How can an antibody cover a greasy helical surface while also satisfying the acidic side chains and exposed backbone around it? That is the problem posed by this site on an acyl-CoA dehydrogenase from Actinomycetes, whose sequence here may represent a single domain.

Target: MSPTESQVNDAEVIELTAEQGAALFDQTARAYMKMSGPEFLELWNAGKFDDTDWDDIPGLAEVAIALPFALR

Starting antibody Fv: VH: EVQLVQSGAEVKKPGESLKISCKGSGYDFTFYTLAWVRQMPGKGLEWMGMISLYLGAIRYSPSFQGQVTISADKSITTAYLQWSSLKASDTAMYYCARGDAGNPFTLAYWGQGTLVTVSS VL: DIVMTQTPLSSPVTLGQPASISCRSSQSLDPDPSLSGLSWLQQRPGQPPRLLIYKVSNRLSGVPDRFSGSGAGTDFTLKISRVEAEDVGVYYCMQNLTPPYTFGGGTKVEIK

Computed backbone of the complex, before any changes:
Amino acid sequence: MSPTESQVNDAEVIELTAEQGAALFDQTARAYMKMSGPEFLELWNAGKFDDTDWDDIPGLAEVAIALPFALR
Amino acid sequence: EVQLVQSGAEVKKPGESLKISCKGSGYDFTFYTLAWVRQMPGKGLEWMGMISLYLGAIRYSPSFQGQVTISADKSITTAYLQWSSLKASDTAMYYCARGDAGNPFTLAYWGQGTLVTVSS
Amino acid sequence: DIVMTQTPLSSPVTLGQPASISCRSSQSLDPDPSLSGLSWLQQRPGQPPRLLIYKVSNRLSGVPDRFSGSGAGTDFTLKISRVEAEDVGVYYCMQNLTPPYTFGGGTKVEIK
């Protein structure tokens, strides 16, 4: 099993391009919510989570914090 | 209690380097994204960029990319903002701010600010 | 970048009277349906900014109910129903829909 980008050393935090951020977001969505990044984004943009306490849905907070790094 | 405590005011000359700090406490420092915000004297707010230790990622505002370095040291729960060569136009108040778990895009918690004065 | 335009620049108000602050974005902040990326911040004199309202209309815990937010699309409003002395300061709208996050130019609320 390959390590994720989230396991980088303390001294090696990387500035991501939007494309690299999208890849990390996709990986995070698959790991935590069993969907692709594009699938999560569709639900996000459709307002699926608008009235949800994010702590009530496992993995939602983890995926949502990656979203700003994926957006153009 | 979530706290963000920033380093003290700085008086510098053009061309000098500087590294200011923001220490977080009362929360999981590595999970929450931390942002830096500039406020030039008498002016409004400018988002400079953000760092996520959880993701191992930094994103800069295009206006600040290449102008500053954002970094952090998770062992002392501290984020940094750094210039290699200050300009007089860098004179400003600098804030760190953190989002909320339920709304990671907001700036729900703010440091007290660090005043940086750059003058000859 | 999404440009945020606030009006008025200054809002002198008699104590106990309402104040209304407008914010317009250069792009829609409210994709249908969406998590709106519009926040309001208060900065009292000599203090750091303080989040008041997120997602257009949601007051943060501890924010008095005299503050209310409304709007959709590109047009948003912060209202203070009855201005108190402690409300003096500069108010900023902020879009946090997509980086770079951007702020309005600010509206100074002061007592006349």

All structures and changes in binding are computed, and none is measured. Numbering runs sequentially along each chain. Antibody residues are marked heavy or light, and the others belong to the target. Each candidate is built on, and compared with, the template, meaning the best design so far.

## Candidate 1

What does heavy Ser52Tyr/Asn103Ser/Phe105Leu do across CDR-H2 and CDR-H3?

Prediction: Computed binding goes down sharply, and the template stays. Originally, heavy Ser52 rests against Phe69, heavy Phe105 meets Trp44, Leu67 and Pro68, and heavy Asn103 has no steady partner. The candidate cannot be placed reliably, so crowding by tyrosine and loss of the phenylalanine ring are only possible causes.

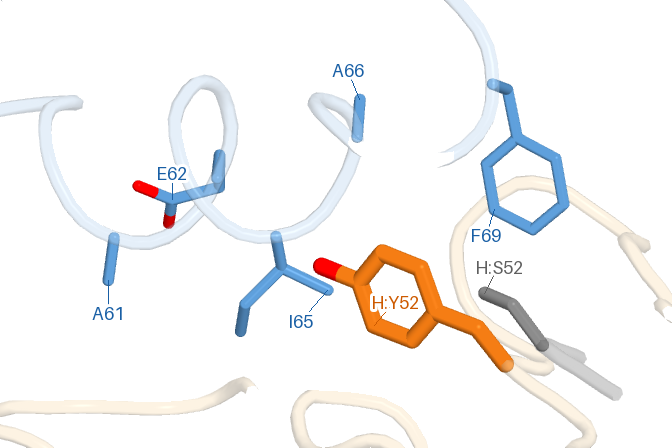
Heavy Ser52Tyr is shown near Ile65, Ala66 and Phe69, with the old side chain gray, the new one orange and target residues blue. Dashes in these pictures mark polar contacts in a single prediction; the text counts only contacts that most of the models share.

## Candidate 2

How does light Lys55His, in CDR-L2, fare?

Prediction: It is expected to be a much weaker binder. Light Lys55 donates a hydrogen bond to the backbone of Asp50. Histidine, shorter and mostly uncharged, may be unable to do so, though there is no trustworthy model of the new complex to check.

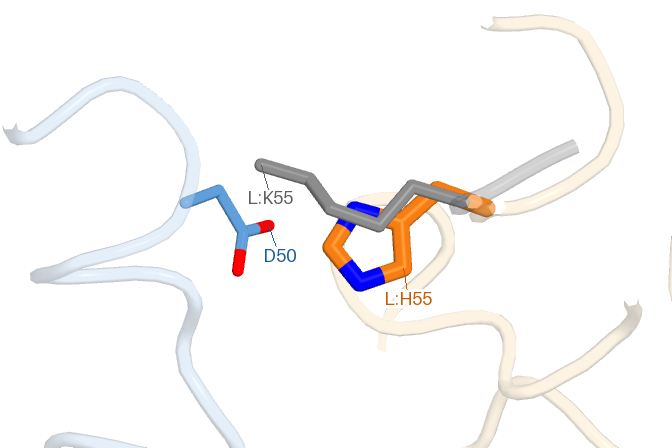
Light Lys55His is shown with Asp50.

## Candidate 3

What follows from heavy Thr33Asn in CDR-H1?

Prediction: Computed binding is essentially unchanged, and threonine stays. Contact with Phe69 gives way to a hydrogen bond with the Ile65 backbone, while nearby packing shifts. The gains and losses appear to cancel.

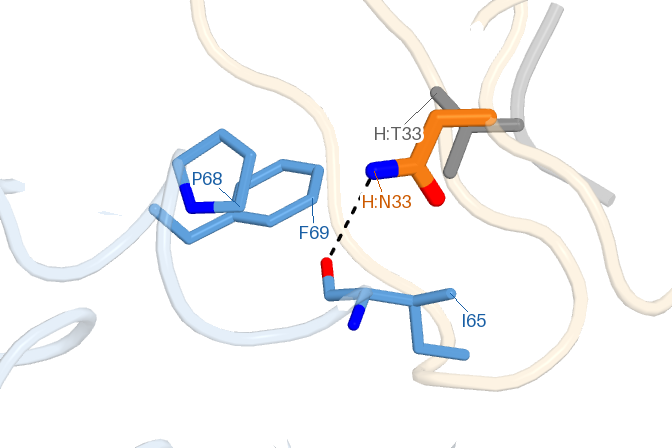
Heavy Thr33Asn appears beside Ile65, Pro68 and Phe69.

## Candidate 4

What happens when heavy Gly56Leu/Ile58Thr in CDR-H2 joins light Asp32Ser in CDR-L1?

Prediction: Modelled affinity increases, and this becomes the template. Heavy Leu56 adds contact with Val13 while keeping the backbone hydrogen bond to Ile14. Heavy Thr58 preserves isoleucine's contacts with Val13 and Ile14, but bonds to the backbone of Glu15 in place of Leu16. Heavy Pro104 loses touch with Ile65.

Whereas light Asp32 only grazes Asn45, serine settles against it and hydrogen-bonds to the Trp44 backbone, and light Ser34 gains a bond to Asp50. Removing a negative charge near Asp50 may help, but no single substitution can be credited.

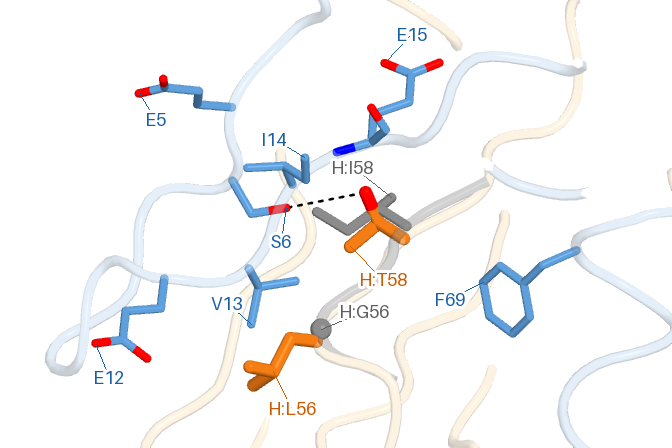
Heavy Gly56Leu/Ile58Thr is drawn with target residues including Val13, Ile14 and Glu15.

## Candidate 5

What is the effect of heavy Met50Phe in CDR-H2?

Prediction: It underperforms in silico and is dropped. Either side chain touches Pro68 and Phe69. Heavy Arg59 gains a bond to the Phe69 backbone, but heavy Thr58 loses its bond to Glu15 and light Ser32 leaves Asn45. A rigid ring may seat the target less well than flexible methionine does.

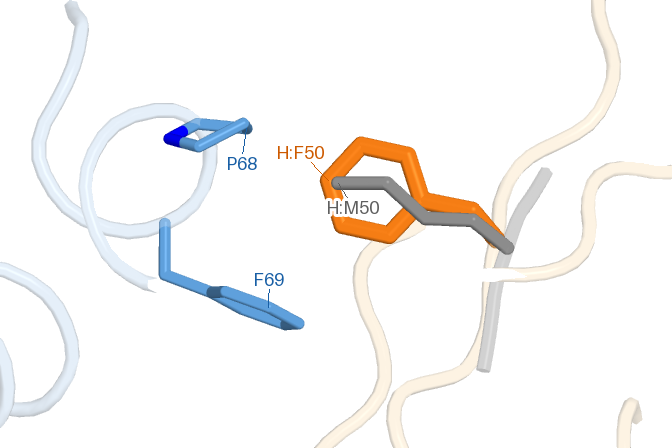
Heavy Met50Phe is shown with Pro68 and Phe69.

## Candidate 6

Does light Pro31Ile in CDR-L1 alter binding?

Prediction: Expected affinity holds level, so the template keeps proline. Light Pro31 only brushes Asn45, while isoleucine reaches Trp44. However, light Leu35 loses Trp44 and light Ser32 loses Asn45, so even with light Leu35 now meeting Asp50, contact seems merely redistributed.

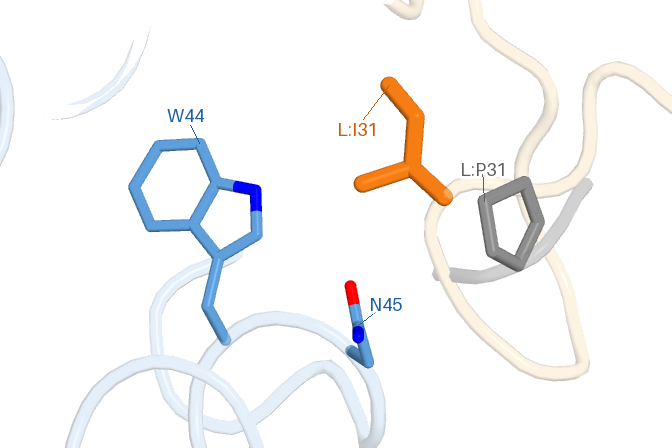
Light Pro31Ile appears with Trp44 and Asn45.

## Candidate 7

How does CDR-H2 respond to heavy Met50Phe/Leu56Trp/Thr58Tyr?

Prediction: The combination is predicted to weaken binding greatly, and it yields no dependable bound structure. In the template, heavy Met50 lies against Pro68 and Phe69, while heavy Leu56 and Thr58 follow the target from Val13 to Glu15. Large rings might disrupt that backbone pairing. Heavy Met50Phe is already unfavorable alone, and the other substitutions' shares are unknown.

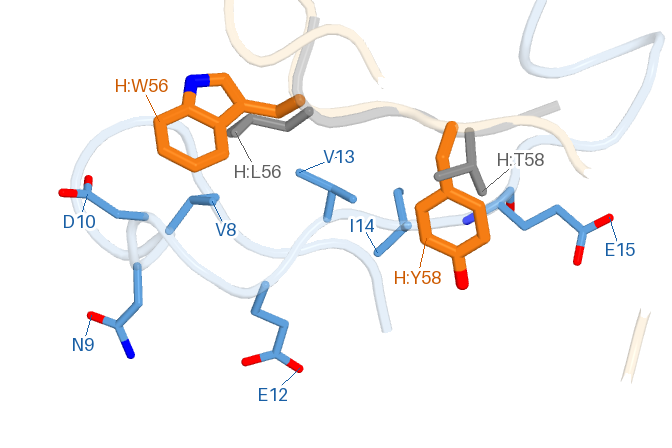
Heavy Leu56Trp/Thr58Tyr is drawn with target residues including Glu12, Val13, Ile14 and Glu15.

## Candidate 8

What comes of light Ser34Phe in CDR-L1?

Prediction: Computed binding goes down, and serine stays. The ring reaches Trp44 and Trp54, but the hydrogen bond to Asp50 disappears. This suggests that a polar partner for the aspartate is worth more here than extra aromatic contact.

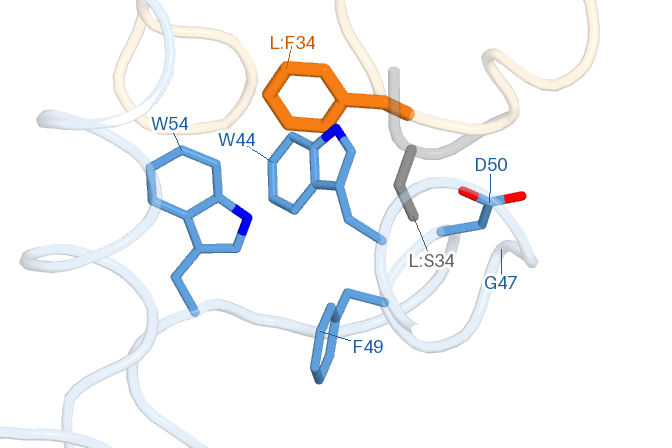
Light Ser34Phe is shown near Trp44, Asp50 and Trp54.

## Candidate 9

Where does heavy Leu53Pro, in CDR-H2, lead?

Prediction: Modelled affinity decreases, so leucine remains. Its faint contact with Val13 vanishes, and heavy Thr58 loses its bond to Glu15, although heavy Arg59 gains one to the Phe69 backbone. With so little direct contact at stake, proline probably acts by constraining the loop's shape.

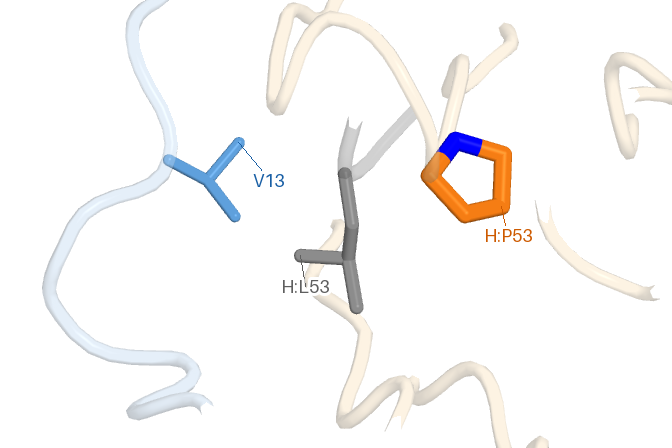
Heavy Leu53Pro appears with Val13.

## Candidate 10

What does light Leu35Ile change in CDR-L1?

Prediction: It performs about the same in silico and is not adopted. Leucine touches Trp44 and Asn45, and isoleucine keeps only Trp44. Either aliphatic shape seems adequate beside the tryptophan.

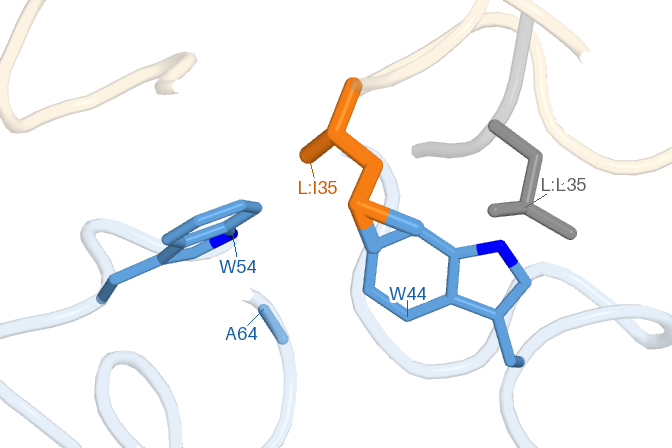
Light Leu35Ile is shown with Trp44, Trp54 and Ala64, the old binder overlaid on the new pose.

## Candidate 11

How does heavy Pro104Asp in CDR-H3 compare?

Prediction: It outperforms the template in silico and replaces it. Proline lies against Trp54, which aspartate scarcely reaches, so the residue's own contacts do not explain the gain. Elsewhere, heavy Phe105 picks up Ala64 and light Leu35 picks up Asp50. Releasing proline's constraint may let neighboring residues settle better.

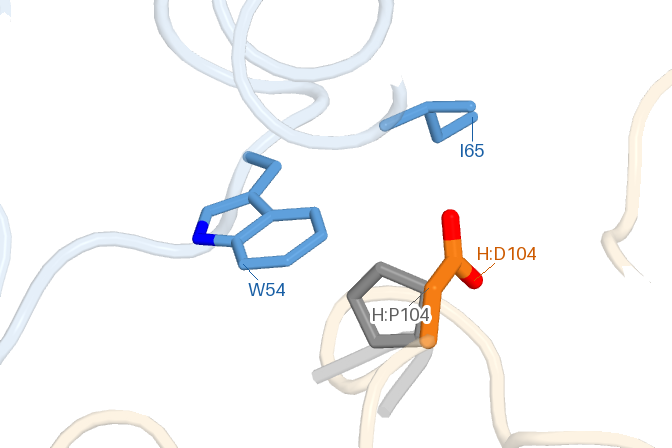
Heavy Pro104Asp is drawn with Trp54 and Ile65.

## Candidate 12

What results from heavy Phe31Ile in CDR-H1?

Prediction: The candidate is expected to be a weaker binder and is set aside. Phenylalanine covers Ala61 and Ile65 on a target helix, whereas isoleucine only skims Ile65. The shorter, branched side chain apparently lacks the necessary reach.

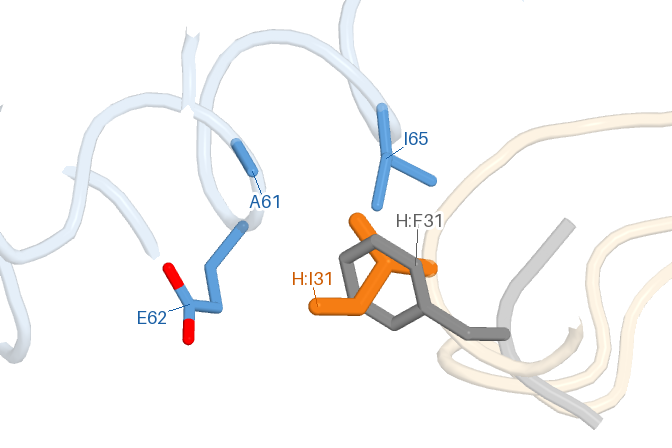
Heavy Phe31Ile appears beside Ala61, Glu62 and Ile65.

## Candidate 13

What does the charge reversal heavy Arg59Glu do in CDR-H2?

Prediction: Computed affinity decreases steeply, and arginine is retained. Glutamate keeps contact with Phe69 and forms a salt bridge with Arg72, but arginine's hydrogen bonds to the backbone of Pro68 and Leu71 are gone. Backbone carbonyls need a donor, which a carboxylate cannot supply, and the salt bridge seems poor compensation.

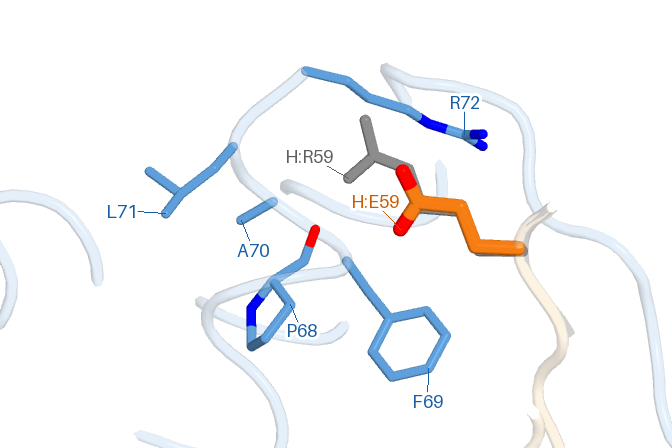
Heavy Arg59Glu is shown with the stretch from Pro68 to Arg72.

## Candidate 14

How does heavy Leu55Phe in CDR-H2 turn out?

Prediction: It is predicted to strengthen binding and is carried into the template. Leucine contacts Leu24, Ile65, Ala66 and Phe69. Phenylalanine gives up Phe69, keeps the others and reaches Thr28, plausibly filling the largely nonpolar space between the helices more completely.

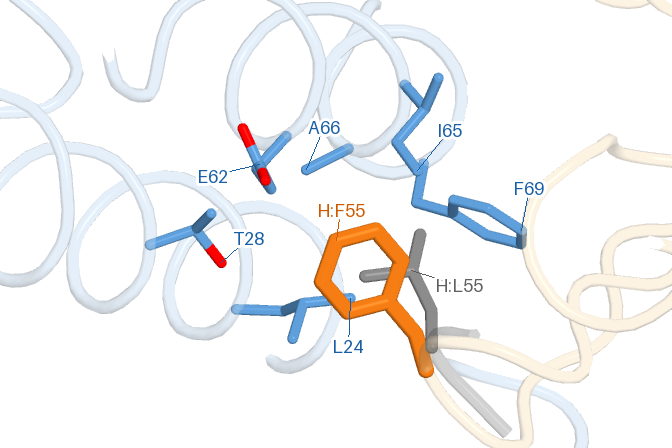
Heavy Leu55Phe is drawn among Leu24, Thr28, Ile65, Ala66 and Phe69.

## Candidate 15

What happens with heavy Phe31Asp/Ala57Val/Asn103Pro, one in each heavy CDR?

Prediction: Computed binding goes down, and the template stands. Heavy Asp31 keeps only a trace of contact with Ile65, where the ring covers Ala61, Glu62 and Ile65. Heavy Val57 meets Leu16 and Phe69 as alanine does. Heavy Pro103 rests on Trp54 and Ala64, replacing asparagine's glancing contacts with Thr52 and Trp54.

Meanwhile, heavy Thr58 loses its bond to Glu15, heavy Gln65 its packing there, and heavy Phe105 its contact with Ala64. Losing the ring is a likely contributor, given heavy Phe31Ile, but is not isolated here.

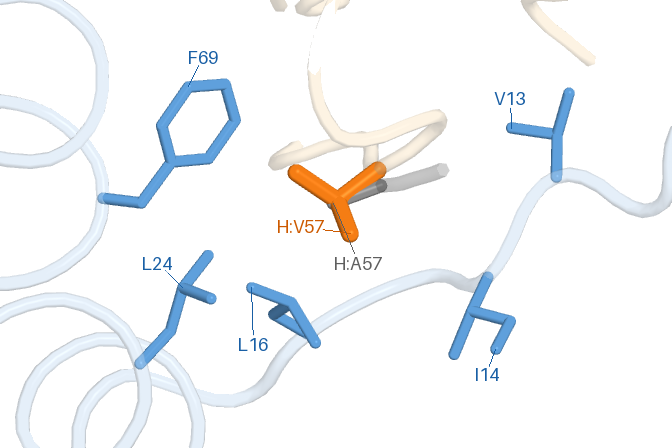
Heavy Ala57Val appears near Leu16, Leu24 and Phe69.

## The resulting design

Which design comes out best overall?

It is candidate 14: VH: EVQLVQSGAEVKKPGESLKISCKGSGYDFTFYTLAWVRQMPGKGLEWMGMISLYFLATRYSPSFQGQVTISADKSITTAYLQWSSLKASDTAMYYCARGDAGNDFTLAYWGQGTLVTVSS VL: DIVMTQTPLSSPVTLGQPASISCRSSQSLDPSPSLSGLSWLQQRPGQPPRLLIYKVSNRLSGVPDRFSGSGAGTDFTLKISRVEAEDVGVYYCMQNLTPPYTFGGGTKVEIK

It carries heavy Leu55Phe/Gly56Leu/Ile58Thr/Pro104Asp and light Asp32Ser. Its predicted binding is far stronger than the starting design's, with moderate confidence in the modelled interface.

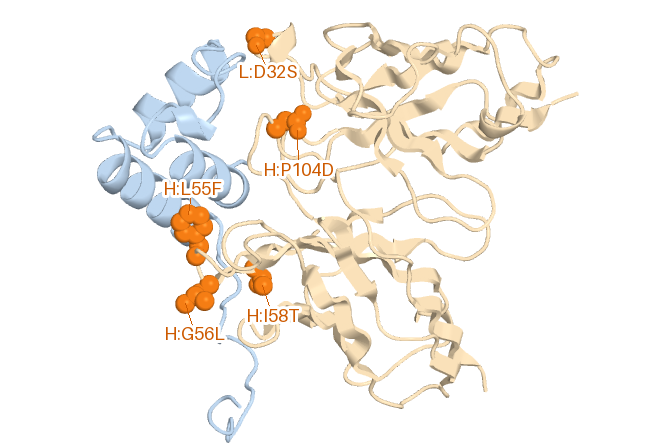
The final complex shows the target in pale blue, the binder in pale orange and side chains that differ from the start as orange spheres.

What does this target want from a binder?

The predictions favor an interface centered on CDR-H2. Heavy Leu56 and Thr58 pair with the target backbone from Ile14 to Leu16 while covering Val13. Flexible heavy Met50 suits Pro68 and Phe69, and heavy Arg59 supplies donors to the backbone of Pro68 and Leu71. On the helices, the models prefer phenylalanine at heavy 31 and 55. They retain heavy Phe105 against Trp44 and Trp54, although it is never varied alone, and favor aspartate over proline at heavy 104.

On the light chain, the predictions favor hydrogen-bond donors around Asp50, which light Ser32, Ser34 and Lys55 all engage in the final model, with an aliphatic residue at light 35 beside Trp44. They argue against proline at heavy 53, a ring at heavy 50, loading CDR-H2 with several new aromatics, and trading the hydrogen bonds of light Ser34 or heavy Arg59 for extra packing or a salt bridge.